Q: The binder, an antibody Fv, covers one patch on the IraD/Gp25-like domain-containing protein: the face of a helix, the strand beside it and the loops around them. Residues are numbered sequentially along each chain shown.
Target sequence: MMGVNAENGKSLSGRAHLRQSIRDILTTPLGSRVLRRDYGSRLPRLVDAPLNHETQIEFYAATAEALAKWEPRFRLEKVQVDRSGSGRIVLELTGVYLPDGKPIHMDGILG
Starting heavy-chain and light-chain sequences: VH: DVQLQESGPSLVKPSQTLSLTCSVTGDSIDRGYWSWIRKFPGNRLEYMGYVLTDDVTYYNPSLKSRISITRDTSKNQYYLDLNSVTTEDTATYYCANENLFYWGQGTLVTVSA VL: DIVLTQSPATLSVTPGNSVSLSCRASQSVNFLLHWYQQKSHESPRLLIKYIALRASGIPSRFSGSGSGTDFTLSINSVETEDFGMYFCQQAPRLPLTFGGGTKLEIK

Modelled complex:
């Protein structure tokens, strides 16, 4: 059954791959891949910016645009950005894995 | 930059299948999802659906079993088939990229006897 | 479906004056709301993405604001090239939906 991890990387490949793909896209600086210079996102270049109303929209836009281009199996419904106690940017994503229609929630620190 | 261009017949008879082609340049259609939208007389826009990687599709429930969206990555083209058309399917048809930021020029398709 | 209600349906303005166009969503769309301009016999042109970010090449007289369910497109000092239709569009929910449009015309 899909969703049971009997062998690492096989039974969860759809959603496990999706989570890995999302993290890779968002954390890869644009221009850093030799044969895919448009791969990644603007987020790595934004993580040192102050968090305010204007930069929040930039974080949201960078996230939505990168995922729409590079991970079309995921429909983004909500992004939340905050700053951790260490001053690093934290993103929280909510959306849908389109092949099975089920919700996905992810969080992480960028920087 | 991404460019999209629709092509196909401008006149279709009722009960026939409306078939359109979107030719894409400046990006590969094997990444992202690729959409069809139509604009009815009176300025109402309707999202029709998309096709994405591994030929996964979404179709607006309003169109359900009448619509098919397919692609040919070797030609960098994707296609709309709308079956059993009526005069109510008369509209300008657009193709658009995954975030709807780039649109084709649009093609008017008239359904009449 | 998420319904987007645009008002007014038609807005008559003398060039040089400022206007605001409203878009209200039937449920929250977070920040995933976009504005398009469409002139006669043209395809839609992206103006404002993600509530408030101008698309490339869009003059600074266009701005967007709002949150959640209530959104505004503002045009400061309308120019004659600005006449046409304006649509809002939501992105978080399938099917993607558009507002009914606001027609901006010369007074």
């Amino acid at each position: 059954m899909m969703g049971v991890n009997a062998e690492n990387g096989k039974s969860l490949s759809g959603r496990a791959h999706l989570r890995q793909s999302i993290r890779d896209i968002l954390t890869t600086p644009l221009g850093s891949r030799v044969l895919r210079r448009d791969y990644g996102s603007r987020l790595p270049r934004l993580v040192d910016a102050p968090l305010n109303h204007e930069t929040q929209i930039e974080f949201y836009a960078a996230t939505a645009e990168a995922l729409a281009k590079w991970e079309p199996r995921f429909r983004l419904e909500k992004v939340q950005v905050d700053r951790s106690g260490s001053g690093r940017i934290v993103l929280e994503l909510t959306g849908v894995y389109l092949p099975d229609g089920k919700p996905i929630h992810m969080d992480g620190i960028l920087g | 930059d991404v460019q999209l261009q629709e092509s196909g017949p401008s006149l279709v008879k009722p009960s026939q299948t409306l078939s359109l082609t979107c030719s894409v340049t400046g990006d590969s259609i094997d990444r992202g999802y690729w959409s069809w939208i139509r604009k009815f007389p009176g300025n109402r826009l309707e999202y029709m659906g998309y096709v994405l990687t591994d030929d996964v599709t979404y179709y607006n429930p309003s169109l359900k079993s009448r619509i098919s969206i397919t692609r040919d990555t070797s030609k960098n083209q994707y296609y709309l088939d709308l079956n059993s058309v009526t005069t109510e399917d008369t509209a300008t048809y657009y193709c658009a990229n995954e975030n709807l930021f780039y649109w084709g020029q649009g093609t008017l398709v008239t359904v009449s006897a | 479906d998420i319904v987007l209600t645009q008002s007014p349906a038609t807005l008559s303005v003398t060039p040089g004056n400022s206007v605001s166009l409203s878009c209200r969503a039937s449920q929250s769309v977070n920040f995933l709301l976009h504005w398009y301009q469409q002139k006669s016999h043209e395809s839609p042109r992206l103006l404002i993405k993600y509530i408030a970010l101008r698309a490339s090449g869009i003059p600074s007289r266009f701005s967007g604001s709002g949150s959640g369910t209530d959104f505004t497109l503002s045009i400061n000092s309308v120019e004659t090239e600005d006449f046409g239709m304006y649509f809002c569009q939501q992105a978080p929910r399938l099917p993607l939906t558009f507002g009914g449009g606001t027609k901006l015309e010369i007074k």
What is that surface like?

A: It mixes greasy and charged ground. On the helix, the target's I57, Y60, A61 and A64 offer small or oily surface, with E65 close by and W70 near the helix end. On the strand, R75, E77 and K78 alternate charge before V79. P72, R73, L98 and P99 sit in loops at the edge. In the starting design the light-chain spans helix and strand, while the heavy-chain touches E65, A68, W70 and P72. Structures and outcomes alike are a model's computed predictions of binding; nothing here is measured.

Q: Take light-chain L96D first. What does L96 do beforehand?

A: L96 is in CDR-L3 and has no steady contact with the target. The variant is predicted to bind more tightly than the starting design, so it becomes the parent. D96 forms a salt bridge with the target's R75. Heavy-chain Y33 and the backbone of light-chain A91 gain hydrogen bonds to R75 too, while the backbone of light-chain P92 loses its own. The likely reason is charge: an acid suits a basic arginine better than an oily leucine does.

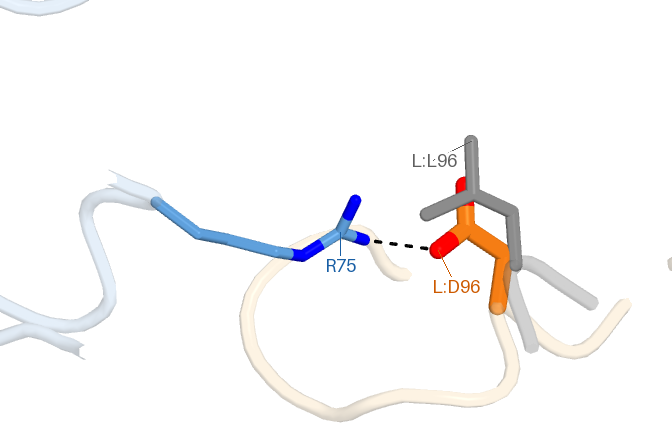
Light-chain L96D beside the target's R75, with the old side chain in gray, the new one in orange and the target's residue in blue. The close-ups each come from a single predicted structure, whose polar contacts are dashed; the description keeps to bonds found in a majority of the models.

Q: What about light-chain A91Q, also in CDR-L3?

A: A91 reaches the target's R75 through a backbone hydrogen bond. The mutation leaves predicted binding essentially unchanged, and the parent stays. Q91 makes the same backbone bond. That bond doesn't use the side chain, which probably explains why the swap matters so little.

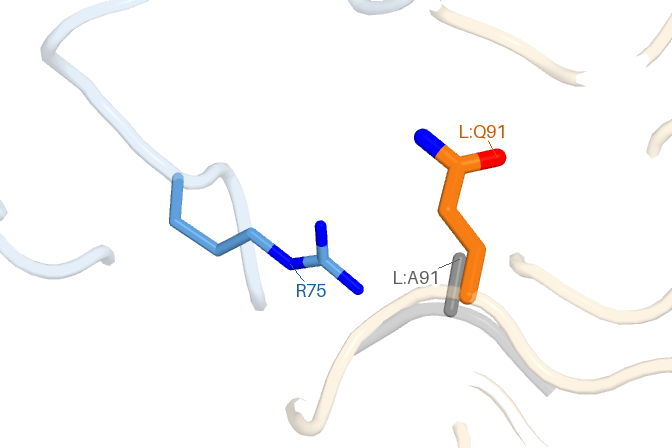
Light-chain A91Q near the target's R75.

Q: Next, two heavy-chain mutations together: T53D in CDR-H2 and N99Q in CDR-H3.

A: Neither T53 nor N99 has a steady contact in the parent. Together, the changes are predicted to bind more tightly, and this variant is the new parent. D53 lightly touches the target's R73, and Q99 grazes A68 and R75. Around them, heavy-chain L52 now rests on R73, V56 on P99 and L100 on A68, while R31 lets go of W70 and E98 of A68. D53's negative charge near R73 is a plausible help, but the pair is not separated, so neither mutation earns the credit alone.

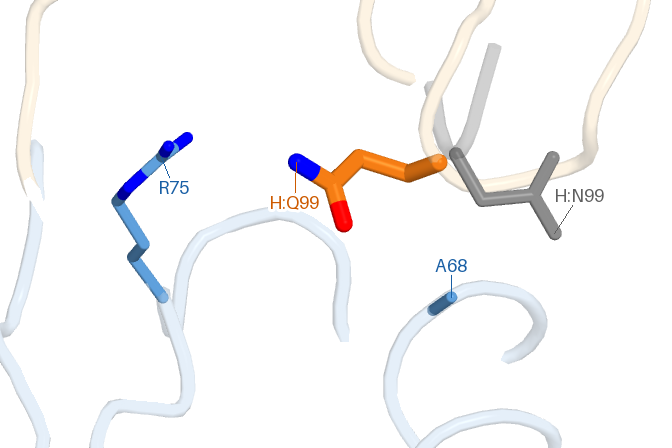
Heavy-chain N99Q with the target's A68 and R75.

Q: Light-chain Y50P, in CDR-L2?

A: Y50 lies against the target's A61, A64 and E65 on the helix. The variant is predicted to bind far more weakly, and the parent is kept. The model can't place it with confidence, so P50 has no contacts worth reading. Proline is smaller and lacks the aromatic ring, so it probably can't replace the surface that tyrosine covers.

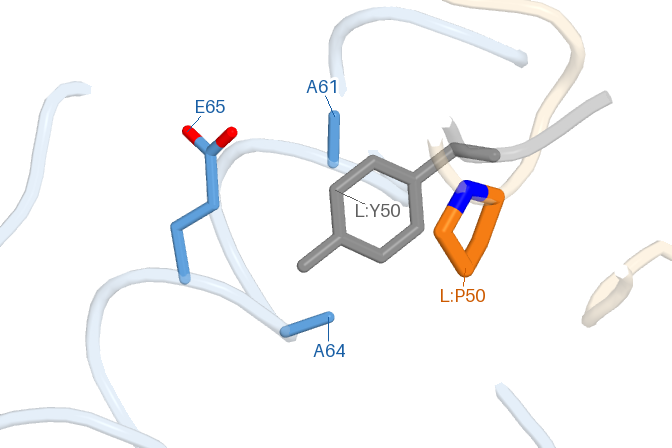
Light-chain Y50P, laid onto the earlier design's pose, with the target's A61, A64 and E65.

Q: And the same position as arginine, light-chain Y50R?

A: The starting contacts are the same: A61, A64 and E65. Predicted binding again falls by a large margin, with no trustworthy placement, and the parent remains. Arginine could in principle pair with the target's E65, yet the prediction shows no benefit. As with proline, the loss of the aromatic ring is the likely common thread.

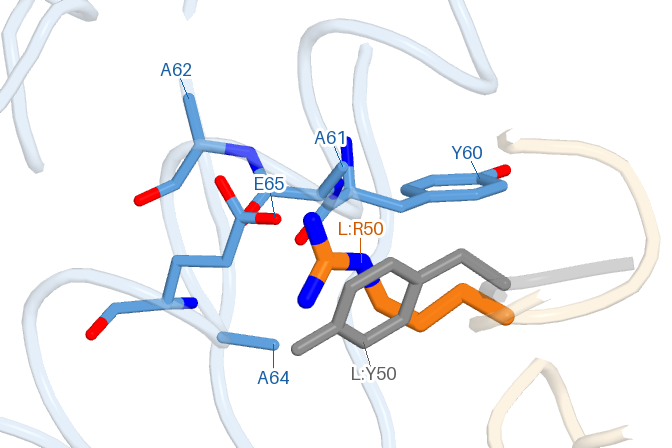
Light-chain Y50R, laid onto the earlier design's pose, with the target's Y60, A61, A62, A64 and E65.

Q: Now light-chain P92L + D96L, both in CDR-L3.

A: P92 gives a backbone hydrogen bond to the target's R75 and rests on E77; D96 holds its salt bridge with R75. The variant is predicted to bind more weakly, so the parent stands. L92 still covers E77 but drops the backbone bond, and L96 only brushes R75. Heavy-chain contacts shift as well: Y50 leaves L98 and V56 leaves P99. Losing the charge pair at R75 is a likely cause, in line with L96D on its own, though the share due to P92L stays unknown.

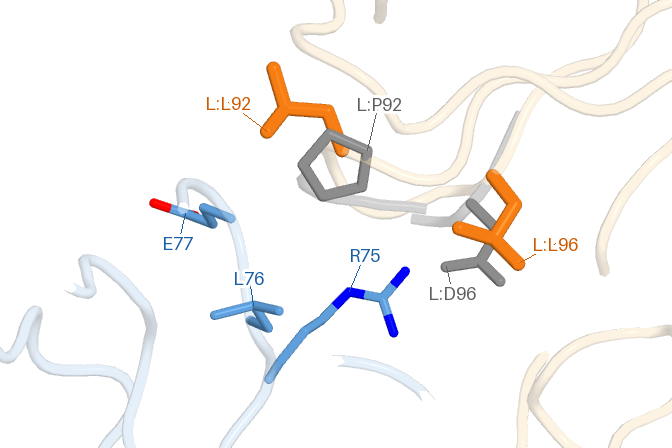
Light-chain P92L and D96L with the target's R75, L76 and E77.

Q: Light-chain A91Q + L94M?

A: A91 bonds to the target's R75 through its backbone, and L94 packs against the same arginine. Predicted binding holds level, and the parent is unchanged. Q91 keeps the backbone bond and M94 keeps its packing, although P92 loses its backbone bond to R75. Methionine is oily like leucine, which may be why this spot accepts it.

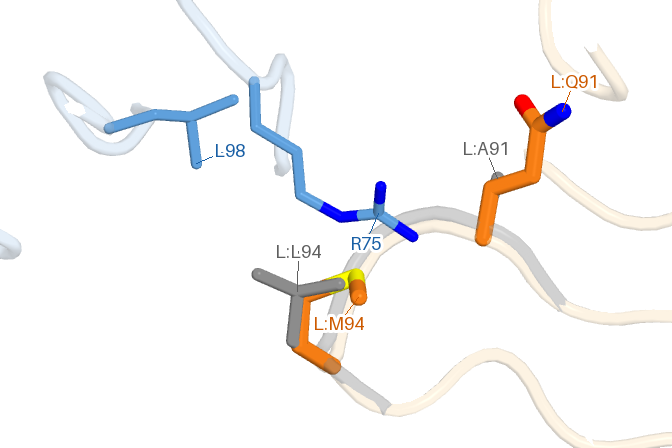
Light-chain A91Q and L94M near the target's R75 and L98.

Q: Light-chain P92R, by itself?

A: P92 has its backbone bond to the target's R75 and its contact with E77. This variant is predicted to bind more tightly and becomes the parent. R92 keeps both contacts. Light-chain N30 now hydrogen-bonds to the backbone of E77 instead of V79, while heavy-chain Y33 loses its bond to R75 and its packing on L98. The contacts alone don't settle the gain; a positive side chain beside the acidic E77 is a reasonable inference.

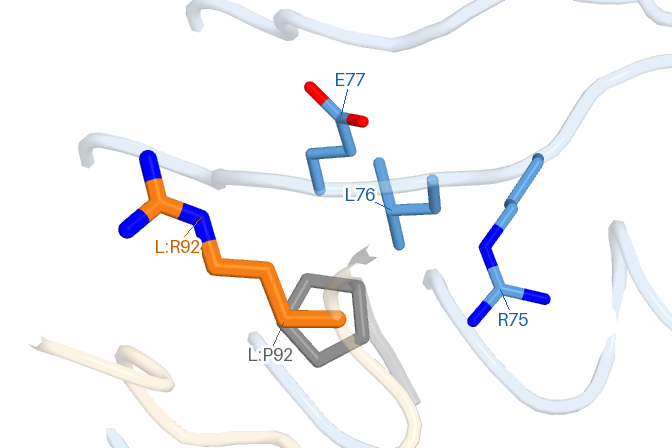
Light-chain P92R with the target's R75, L76 and E77.

Q: Two CDR-L1 mutations, light-chain N30F + F31D?

A: N30 bonds to the backbone of the target's E77 and packs on K78. F31 fills in against Y60, A64, K78 and V79. The variant is predicted to bind far more weakly, with no reliable pose, and the parent is retained. An acid in F31's largely greasy surroundings is a likely problem, but the two changes can't be told apart here.

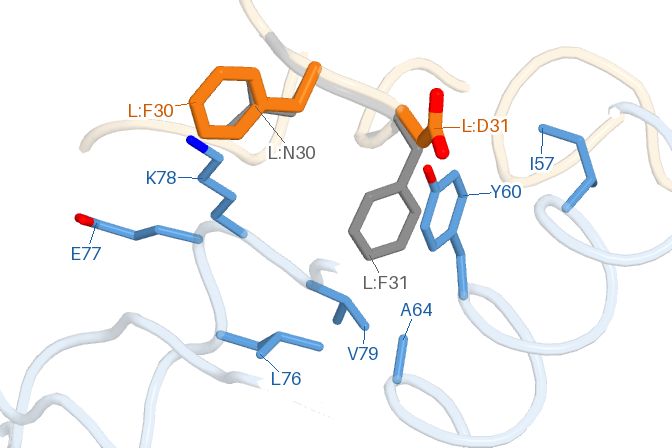
Light-chain N30F and F31D, laid onto the earlier design's pose, with target residues including Y60, A64, E77, K78 and V79.

Q: Heavy-chain Y50W + light-chain F31R?

A: Heavy-chain Y50, in CDR-H2, packs on the target's L98; light-chain F31 has the contacts just described. Predicted binding is far weaker, and the parent holds. The whole pose shifts, and neither W50 nor the light-chain R31 finds a steady contact. Heavy-chain R31, L52 and L100 also lose their holds on W70, L98 and A68. A charged arginine suits an oily site poorly, which may contribute, but Y50W isn't tested apart.

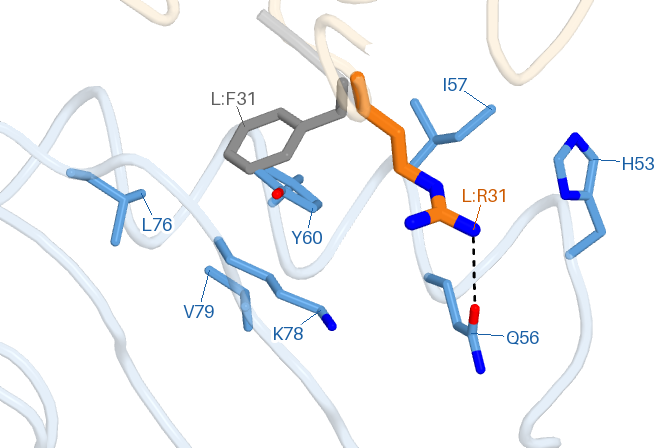
Light-chain F31R with target residues including I57, Y60, K78 and V79.

Q: Light-chain K49N, in the framework next to CDR-L2?

A: K49 makes a salt bridge with the target's E65. The mutation is predicted to bind far more weakly, so the parent stays. N49 has no steady contact. Light-chain N30 loses its bond to E77's backbone, and heavy-chain L100 leaves A68 and K69. Asparagine is uncharged, so the loss of the charge pair with E65 is the likeliest reason.

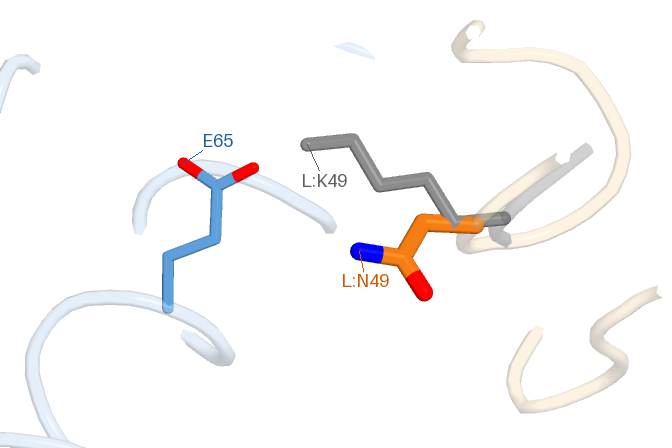
Light-chain K49N beside the target's E65.

Q: Light-chain F31N, with nothing else changed?

A: F31 packs on the target's Y60, A64, K78 and V79. The variant is predicted to bind far more weakly, and the parent is kept. N31 touches only Y60, the pose shifts, and heavy-chain R31 and L100 lose their contacts with W70, A68 and K69. A small polar side chain probably can't replace the oily ring, and here the effect belongs to position 31 alone.

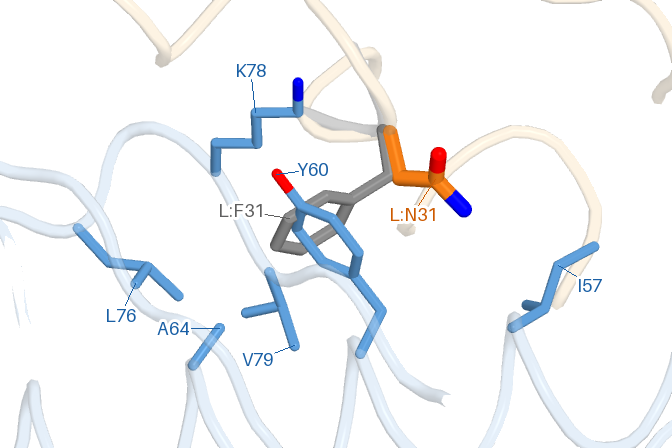
Light-chain F31N with the target's I57, Y60, A64, L76, K78 and V79.

Q: Heavy-chain L52I, in CDR-H2?

A: L52 packs on the target's P72, R73 and L98. The variant is predicted to bind more weakly, and the parent remains. I52 keeps P72 and R73 but loses L98. Heavy-chain L100 leaves A68 and K69, even as D27 gains a salt bridge with K69. Both side chains are oily, so the difference probably lies in shape.

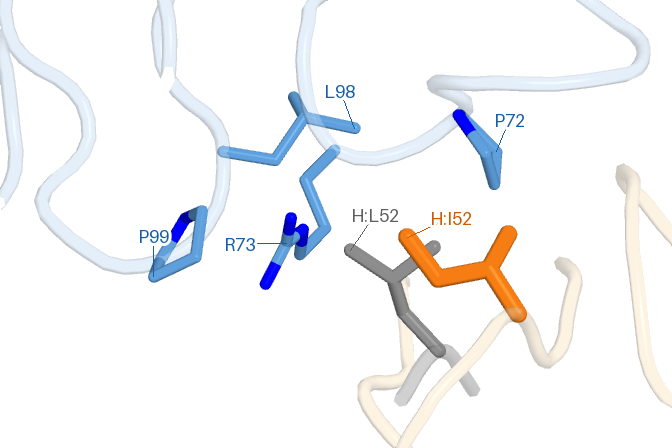
Heavy-chain L52I with the target's P72, R73, L98 and P99.

Q: Heavy-chain Y33F + light-chain L53F?

A: Heavy-chain Y33, in CDR-H1, lightly touches the target's P72 and R75; light-chain L53, in CDR-L2, packs on I57. Together the changes are predicted to bind far more weakly, and the parent stands. F33 packs on P72, while F53 moves from I57 to A61. Heavy-chain V56 and L100 also lose contacts. The bulkier ring at 53 may fit badly, but the pair leaves the blame unassigned.

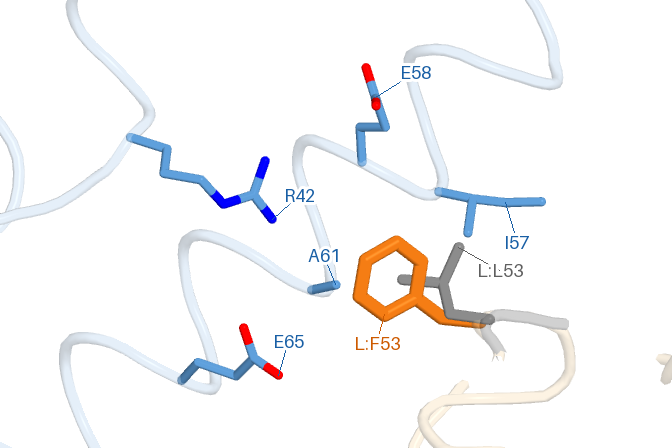
Light-chain L53F with the target's R42, I57, E58, A61 and E65.

Q: Heavy-chain Y33S + light-chain R92L?

A: Y33 makes its light contacts with the target's P72 and R75; R92 bonds to R75 through its backbone and packs on E77. The variant is predicted to bind more weakly, and the parent is unchanged. S33 only grazes P72, and L92 keeps E77 but not the backbone bond. Heavy-chain E98 and Q99 gain contacts on the helix, while L52 and L100 lose some. Removing the positive charge near E77 may matter, though Y33S could share the cost.

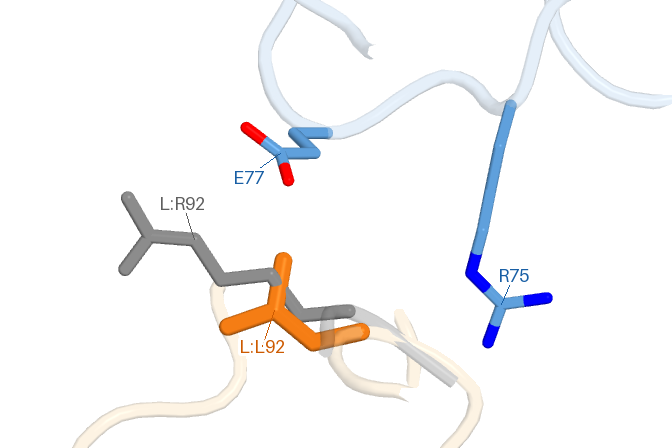
Light-chain R92L with the target's R75 and E77.

Q: Which design is the overall best?

A: It is the parent set by P92R. It carries light-chain L96D and P92R plus heavy-chain T53D and N99Q, and is predicted to bind far more tightly than the starting design.
Final heavy-chain and light-chain sequences: VH: DVQLQESGPSLVKPSQTLSLTCSVTGDSIDRGYWSWIRKFPGNRLEYMGYVLDDDVTYYNPSLKSRISITRDTSKNQYYLDLNSVTTEDTATYYCANEQLFYWGQGTLVTVSA VL: DIVLTQSPATLSVTPGNSVSLSCRASQSVNFLLHWYQQKSHESPRLLIKYIALRASGIPSRFSGSGSGTDFTLSINSVETEDFGMYFCQQARRLPDTFGGGTKLEIK

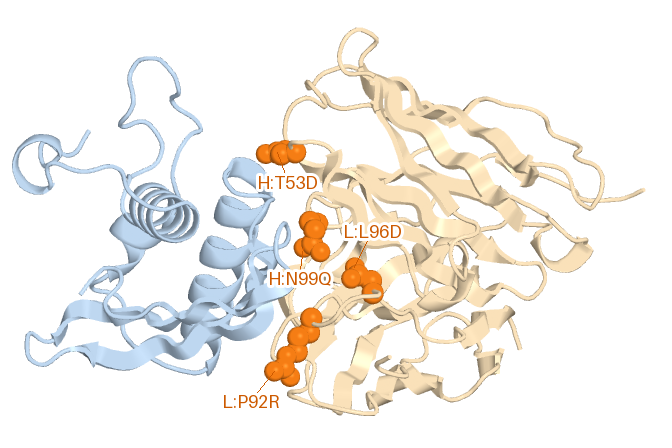
The whole final complex, with the target in pale blue, the binder in pale orange and the side chains that differ from the start as orange spheres.

Q: So what does this target want from a binder?

A: The predictions favor a light-chain that joins helix to strand. Position 31 wants phenylalanine against the target's Y60, A64, K78 and V79: asparagine alone fares far worse, as do the pairs containing aspartate or arginine. Position 50 wants tyrosine over A61, A64 and E65, not proline or arginine. Position 49 wants a positive charge for E65.

In CDR-L3, an acid at 96 suits R75, and arginine at 92 beats proline beside E77. Leucine at 92 appears only in weaker pairs, so its own cost is uncertain. Position 91 tolerates glutamine, since its contact comes from the backbone, and methionine at 94 seems harmless alongside it.

On the heavy-chain, position 52 favors leucine over isoleucine against P72, R73 and L98. Aspartate at 53 and glutamine at 99 help as a pair, with the credit unresolved. Changes at heavy-chain 33 and 50 and light-chain 30 and 53 come only in weaker pairs, so caution is wiser than a firm rule. Above all, the predictions advise against putting polar or charged groups in the greasy light-chain 31 site, or giving up the charge pairs with E65 and R75.